# Nanobody variants against a PepSY domain-containing protein

The target is a PepSY domain-containing protein, and the sequence used here may represent a single domain. The binding site spans helix, strand and loop residues, with a hydrophobic patch alongside polar and charged groups. The binder is a 122-residue nanobody (VHH).

Target sequence: MRKIILLGLALASPLALAGPRCSEADKAQWQDPTKFQEQLKAQGYEIRKFKVTDGNCYEIYGFDKDRRKVEIYFDPVSGRAIKENIED

Starting nanobody: EVQLLESGGGEVQPGGSLRLSCAASGSTSSSSTMSWYRQAPGKQREWVSTITSRGNTAYAESVKGRFTISRDNAKNTLYLQMSSLRAEDTAVYYCARSSSLITVSERGYDYWGQGTLVTVKP

A model of the two together, with the target as the first chain:
Amino acid sequence: MRKIILLGLALASPLALAGPRCSEADKAQWQDPTKFQEQLKAQGYEIRKFKVTDGNCYEIYGFDKDRRKVEIYFDPVSGRAIKENIED
Amino acid sequence: EVQLLESGGGEVQPGGSLRLSCAASGSTSSSSTMSWYRQAPGKQREWVSTITSRGNTAYAESVKGRFTISRDNAKNTLYLQMSSLRAEDTAVYYCARSSSLITVSERGYDYWGQGTLVTVKP
């Protein structure tokens, strides 16, 4: 008699994260958050809030060089904007 | 795909001036961020200056007041006017272009030139 062993595959759905998703790289590859903010300020941004999101983004609230209100999500490895809201 | 070619490097005395050019070819867009970086022998590559698609400029503290970045969208060319050159400005200068409208760091640039050497010798 052959016994059929059913390997139960538990299909776990990943939890949906609120907001944009940025990096899946190991945090050791992320830019230093203090140095990142200094580079952003040197480029004319004023930073009012800075945080790391659940989607692994550097999120800033502040103002751009033209004093427009901005909310920008940056990929912490590359420093590219992934999502941006800019008030004209 | 974009190709970048720097020119205008050379040897210059302290206090002298040079103008670097970076010609872009291939699939070009004037709506990108472009920057100059430099690398001195034995050192890490460092940011020099950025110009955004809207023409806003930023400069590293070490070059403010001496260097001017500009672009000519009709010619697809980026410029760096360097004046009051010092020995510490000796480096290979790289042109970089990002596909993103906003990029903060070196890793965010998709296209790089091969570099042009600037030597400041007494």

The nanobody meets the site mainly through its third variable loop, CDR3, which contacts target Phe36, Leu40, Phe74 and the loop from Val77 to Ala81. CDR2 and the framework add contacts around target Gln43 and Lys65. Numbering is sequential along each chain and follows no antibody scheme.

All structures are computed, and the effect of each replacement is inferred from those predictions rather than measured. Each round makes one replacement in the baseline, the best nanobody so far, and is compared with it.

## Round 1: Ile102 to Tyr

Replacing Ile102 with Tyr leaves predicted binding about the same. The isoleucine lies against target Phe74 and Ala81 and forms a backbone hydrogen bond with Ala81. The tyrosine variant cannot be placed reliably, so contacts do not explain why it is tolerated. Ile102 stays.

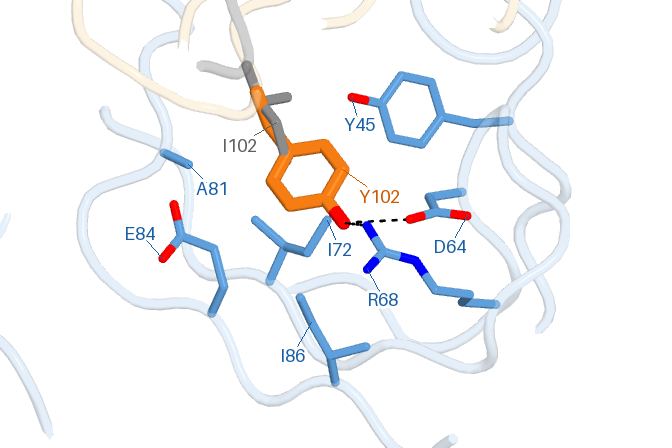
Ile102 to Tyr, with the old side chain in gray, the new one in orange and target residues, including Tyr45, Ile72 and Ala81, in blue. These views use one predicted model apiece and draw its polar contacts as dashes; the description keeps to bonds found in a majority of the models.

## Round 2: Gly108 to Glu

Gly108 to Glu is expected to reduce affinity. The glycine backbone hydrogen bonds to target Arg80 and to the backbone of Ser78. The variant's pose is uncertain, but a side chain may hinder this close approach, even one whose charge complements arginine. The baseline keeps Gly108.

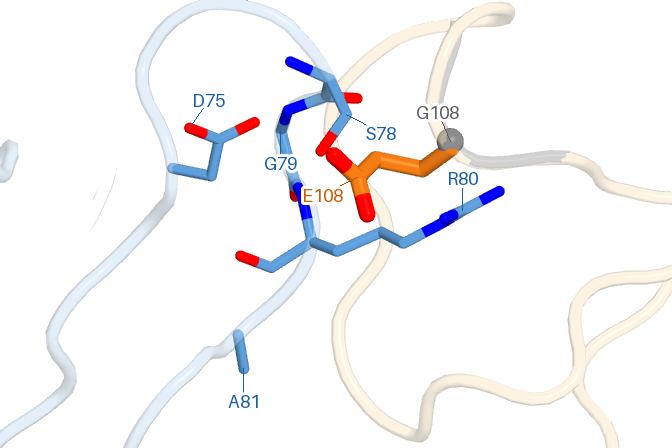
Gly108 to Glu, overlaid on the baseline pose near target Asp75, Ser78 and Arg80.

## Round 3: Arg107 to Tyr

With Arg107 changed to Tyr, the nanobody is predicted to bind worse. The arginine hydrogen bonds to the backbones of target Gln29 and Val77 and rests against Ser78. Tyrosine lacks arginine's flexible reach and multiple donors, which may matter in this baseline, although no dependable model shows where it sits. Arg107 is retained.

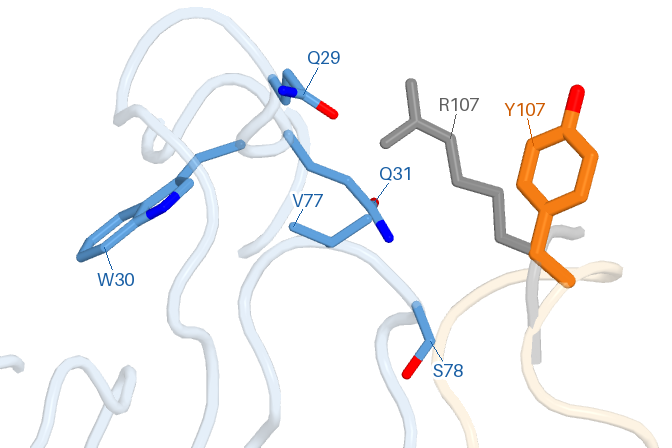
Arg107 to Tyr beside target Gln29, Val77 and Ser78.

## Round 4: Gly108 to Tyr

Predicted binding is weaker for Gly108 to Tyr. The new contacts are unresolved, but an aromatic side chain now fares poorly as well as an acidic one. This suggests that the backbone bonds to target Ser78 and Arg80 depend on glycine's small size or conformational freedom. The starting design remains the baseline.

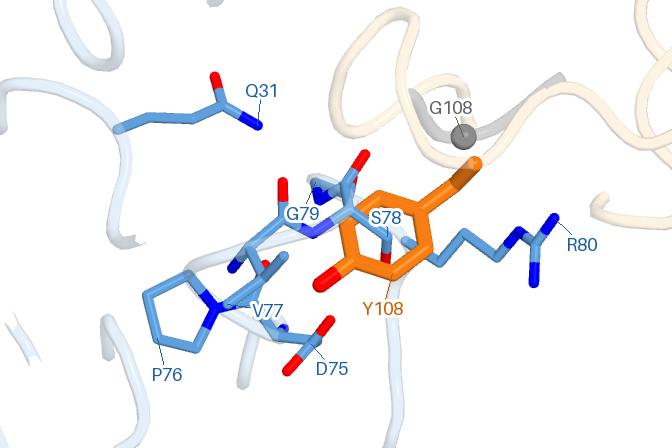
Gly108 to Tyr, superimposed on the baseline pose with target Gln31 and the stretch from Asp75 to Arg80.

## Round 5: Thr103 to Val

Thr103 to Val is expected to enhance affinity. The threonine only grazes target Gln43, Ser78, Gly79 and Arg80, whereas the valine's backbone hydrogen bonds to Gln43. Elsewhere, binder Asn56 loses its packing against target Lys65.

Valine keeps threonine's branched shape but has a methyl in place of the hydroxyl, so it may be easier to shield from water at the interface. Val103 enters the baseline.

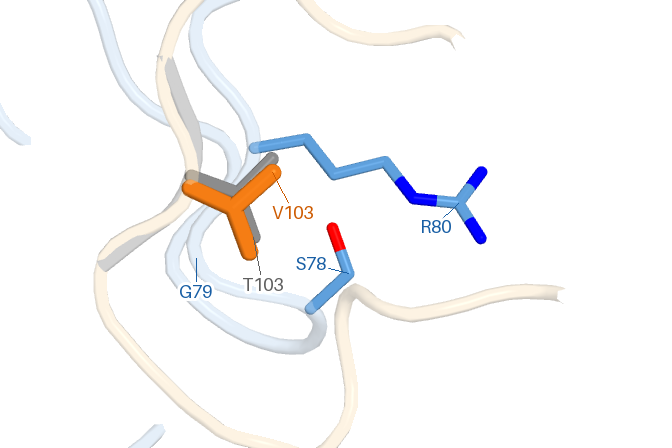
Thr103 to Val next to target Ser78, Gly79 and Arg80.

## Round 6: Val104 to Phe

Changing Val104 to Phe makes predicted binding much weaker. The valine nestles among target Phe36, Gln39, Leu40, Phe74 and Gly79, while its backbone hydrogen bonds to Gln43 and Gly79. No reliable pose emerges for the variant. A phenyl ring is probably too large for this mostly hydrophobic pocket, and Val104 stays.

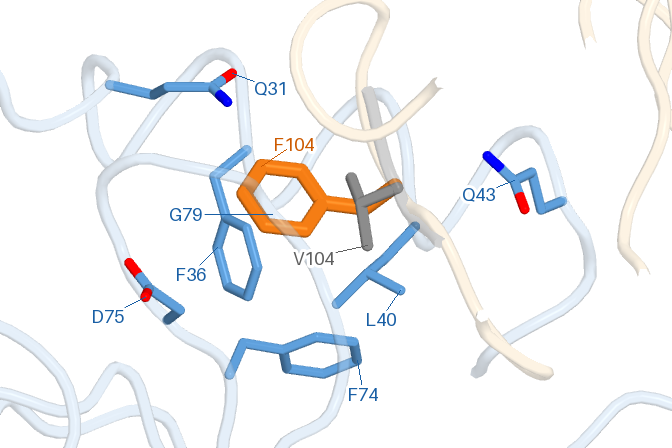
Val104 to Phe among target Phe36, Leu40, Gln43 and Phe74.

## Round 7: Val103 to Tyr

The Val103 to Tyr variant is predicted to bind far worse. Valine's backbone bonds to target Gln43, and the variant's structure is too uncertain to say whether that bond survives. A bulky ring here could displace the neighboring binder residues Ile102 and Val104 from their hydrophobic contacts. Val103 is kept.

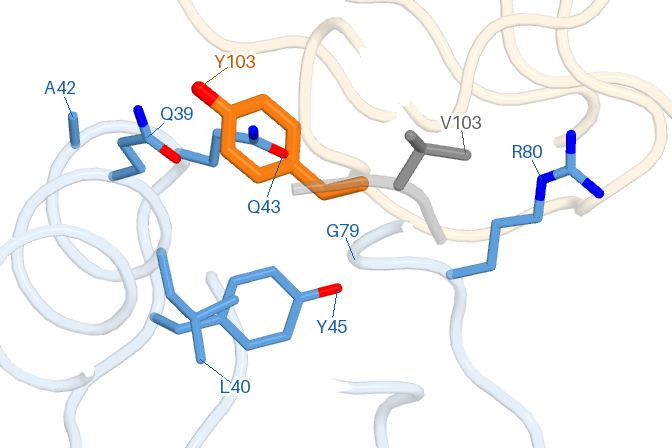
Val103 to Tyr, laid onto the baseline pose near target Gln39, Gln43, Tyr45 and Arg80.

## Round 8: Arg107 to Tyr

Arg107 to Tyr, now made with Val103 present, has little effect on predicted binding. Arginine bonds to the backbones of target Gln29 and Val77 and packs against Gln31 and Ser78, while tyrosine merely brushes Gln31, Val77 and Ser78.

The contacts do not explain why this loss is tolerated. The contrast with round 3 suggests that the effect depends on the rest of the loop. The baseline keeps Arg107.

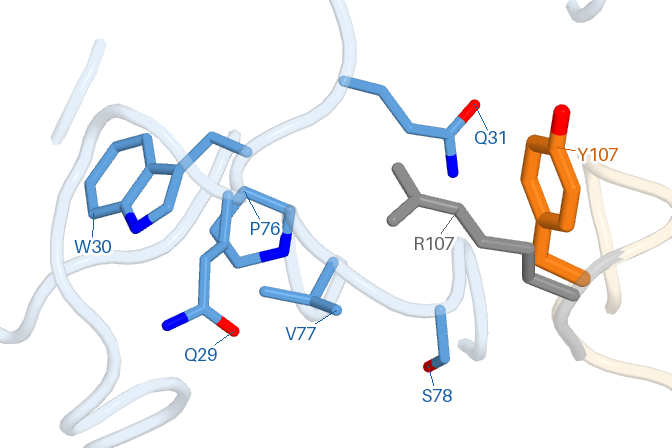
Arg107 to Tyr with target Gln29, Gln31, Val77 and Ser78.

## Round 9: Asn56 to Ser

Predicted binding is stronger with Asn56 to Ser in CDR2. Both residues make only marginal contact, asparagine with target Asp66 and Arg68 and serine with Lys65 and Asp66. Binder Arg107 also loses its bond to the backbone of target Gln29. A smaller side chain may sit more easily at this edge, but the contacts offer no clear reason for the gain. Ser56 is carried forward.

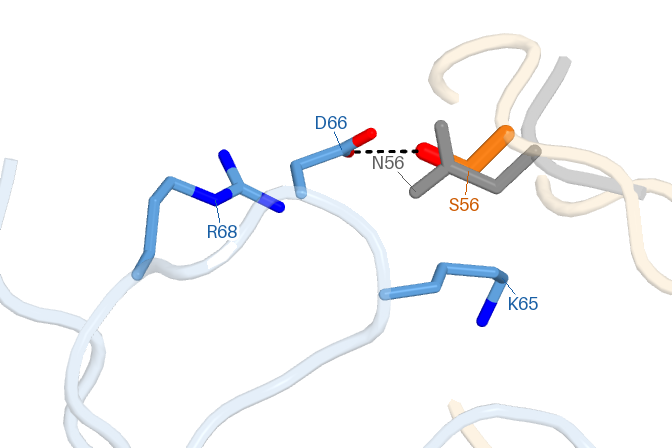
Asn56 to Ser near target Lys65, Asp66 and Arg68.

## Round 10: Ser105 to Glu

Ser105 to Glu is expected to reduce affinity sharply. This CDR3 serine hydrogen bonds to target Gln31 and the backbone of Ser78. The glutamate variant has no trustworthy pose, but a longer, charged side chain plausibly fits badly among these neutral polar groups. Ser105 remains in the baseline.

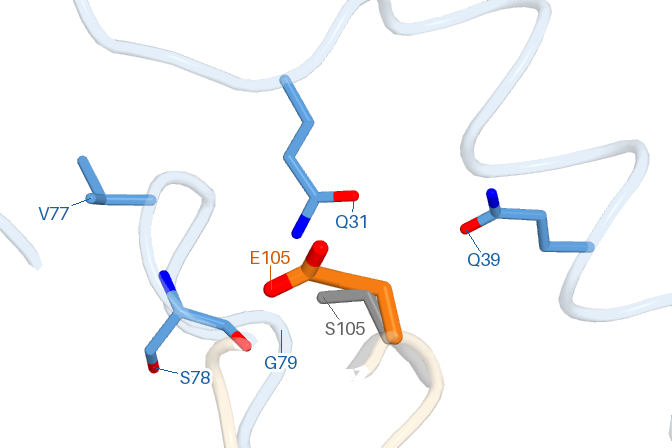
Ser105 to Glu beside target Gln31, Gln39 and Ser78.

## Round 11: Ser100 to Ala

After Ser100 to Ala, the nanobody is predicted to bind better. The serine, in CDR3, leans on target Arg80 and hydrogen bonds to the backbone of Ala81. Alanine keeps only the Arg80 contact. The hydroxyl's bond may not repay the cost of removing it from water, while a methyl suits the aliphatic part of arginine. Ala100 joins the baseline.

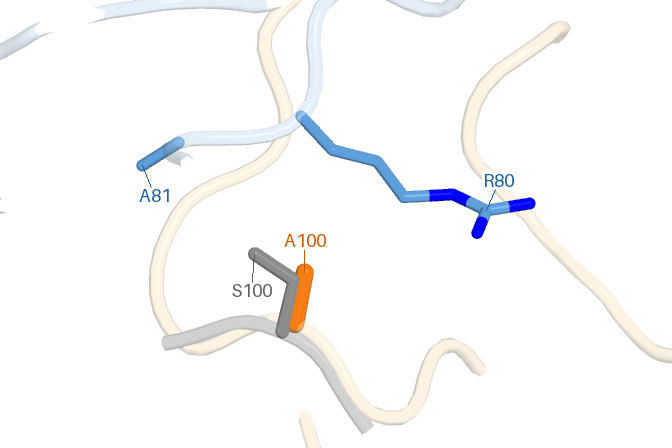
Ser100 to Ala with target Arg80 and Ala81.

## Round 12: Ala100 to Trp

Ala100 to Trp leaves expected affinity essentially unchanged. Tryptophan keeps the contact with target Arg80 and extends to Ile82. Binder Ile102 gains packing against target Glu84, and binder Ser105 gains a hydrogen bond to target Gln39.

In exchange, the backbones of binder Thr57 and Val103 lose their bonds to target Lys65 and Gln43, respectively, and binder Val104 loses its packing against target Gln39. The gains and losses appear to cancel, and Ala100 stays.

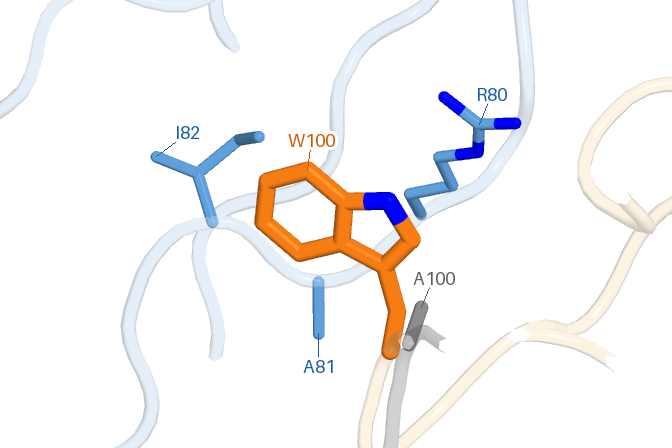
Ala100 to Trp alongside target Arg80, Ala81 and Ile82.

## Round 13: Arg54 to Asp

The Arg54 to Asp variant is predicted to bind about as well as the baseline. This CDR2 arginine puts a positive charge near target Arg68, and aspartate turns that pairing into a salt bridge. Binder Ser56 gains a hydrogen bond to target Asp66, but binder Val103 loses its backbone bond to target Gln43. That loss may offset the gains, or water may screen the charges enough that they matter little. Arg54 is retained.

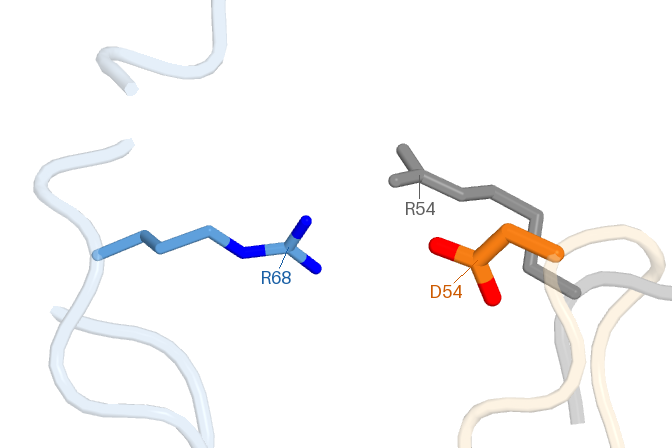
Arg54 to Asp next to target Arg68.

## Round 14: Ser105 to Gly

Replacing Ser105 with Gly is expected to enhance affinity. Serine's bonds to target Gln31 and Ser78 give way to a bond from the glycine backbone to target Gln39. The backbone of binder Val104 also switches partners, from target Gln43 to Gln31.

Together with the glutamate result, this suggests that a small, flexible residue lets the loop settle against the target. Gly105 is carried forward.

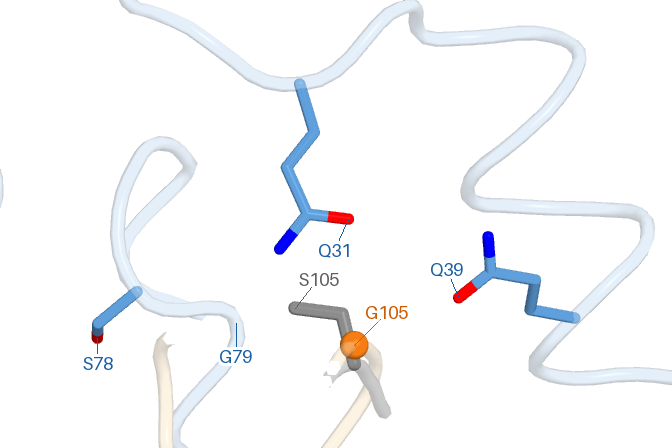
Ser105 to Gly near target Gln31, Gln39, Ser78 and Gly79.

## Round 15: Gly108 to Tyr

On the current baseline, Gly108 to Tyr makes predicted binding far weaker. Glycine still makes its backbone bonds to target Ser78 and Arg80, and the variant again cannot be positioned with confidence. The replacements adopted since round 4 apparently create no room for a ring here. Gly108 stays.

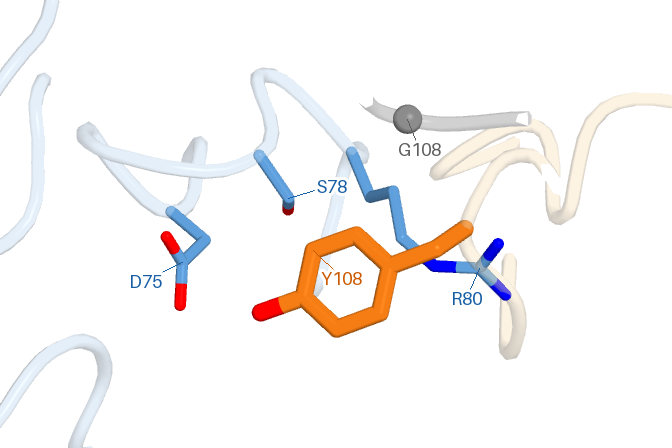
Gly108 to Tyr, overlaid on the baseline pose with target Asp75, Ser78 and Arg80.

## Round 16: Val103 to Thr

With Val103 changed back to Thr, the nanobody is predicted to bind worse. Threonine keeps the backbone bond to target Gln43, adds a hydrogen bond to the backbone of Gly79 and packs against Arg80, so the contacts alone do not explain the decline. As inferred in round 5, taking the hydroxyl out of water may cost more than it returns. Val103 is kept.

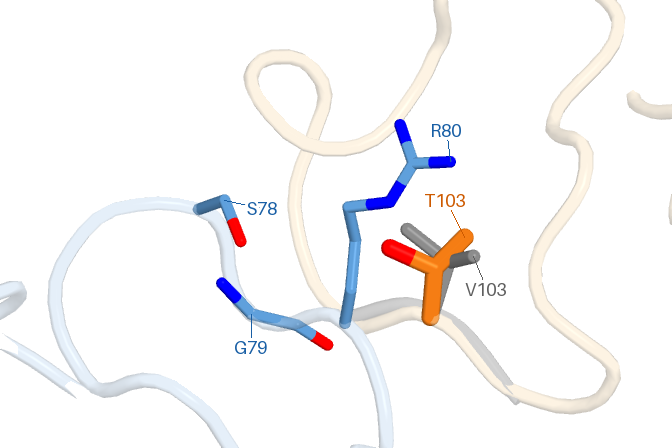
Val103 to Thr beside target Ser78, Gly79 and Arg80.

## Final design

The highest-ranked variant is the baseline from round 14, which combines Asn56 to Ser, Ser100 to Ala, Thr103 to Val and Ser105 to Gly. It is predicted to bind far better than the starting nanobody, and its interface is modelled with confidence.

Final nanobody: EVQLLESGGGEVQPGGSLRLSCAASGSTSSSSTMSWYRQAPGKQREWVSTITSRGSTAYAESVKGRFTISRDNAKNTLYLQMSSLRAEDTAVYYCARSSALIVVGERGYDYWGQGTLVTVKP

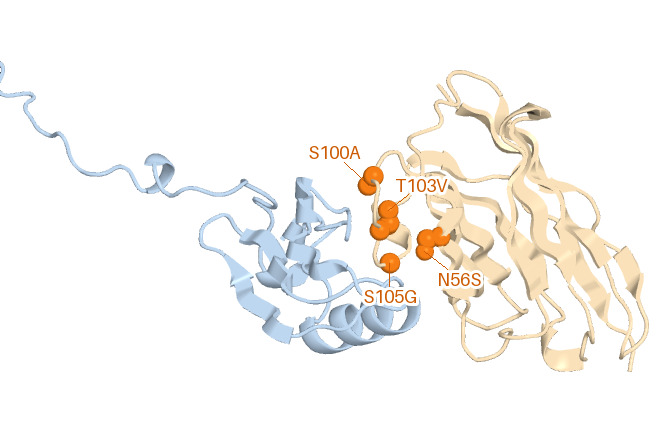
The final complex, with the target in pale blue, the nanobody in pale orange and the side chains that differ from the start as orange spheres.

## What this target wants from a binder

The predictions favor a CDR3 that lies close to the target, with binder Ile102, Val104 and Gly108 pairing backbone to backbone with target Ala81, Gly79 and Ser78, respectively. Branched aliphatic side chains supply the hydrophobic contact: binder Ile102 meets target Tyr45, Ile72 and Phe74, and binder Val104 meets target Phe36, Leu40 and Phe74.

Around this core, binder Asp110 forms a salt bridge and Ser99 a hydrogen bond with target Arg80, while binder Arg107 reaches the backbones of target Gln29 and Val77. Binder Trp47 and Ala58 rest against the target helix at Gln43, and binder Thr57 bonds to target Lys65. Of these supporting positions only 107 is varied, and tyrosine offers no predicted advantage there.

Predicted affinity is best with compact residues in the loop: valine at binder positions 103 and 104, and glycine at 105 and 108. Position 100 favors alanine over serine, with no further gain from tryptophan, and position 56 favors serine over asparagine.

The predictions argue against aromatic bulk at 103, 104 and 108, glutamate at 105 and 108, and threonine at 103. An added hydrogen bond or salt bridge does not by itself strengthen predicted binding, and a close fit of the loop appears to matter more.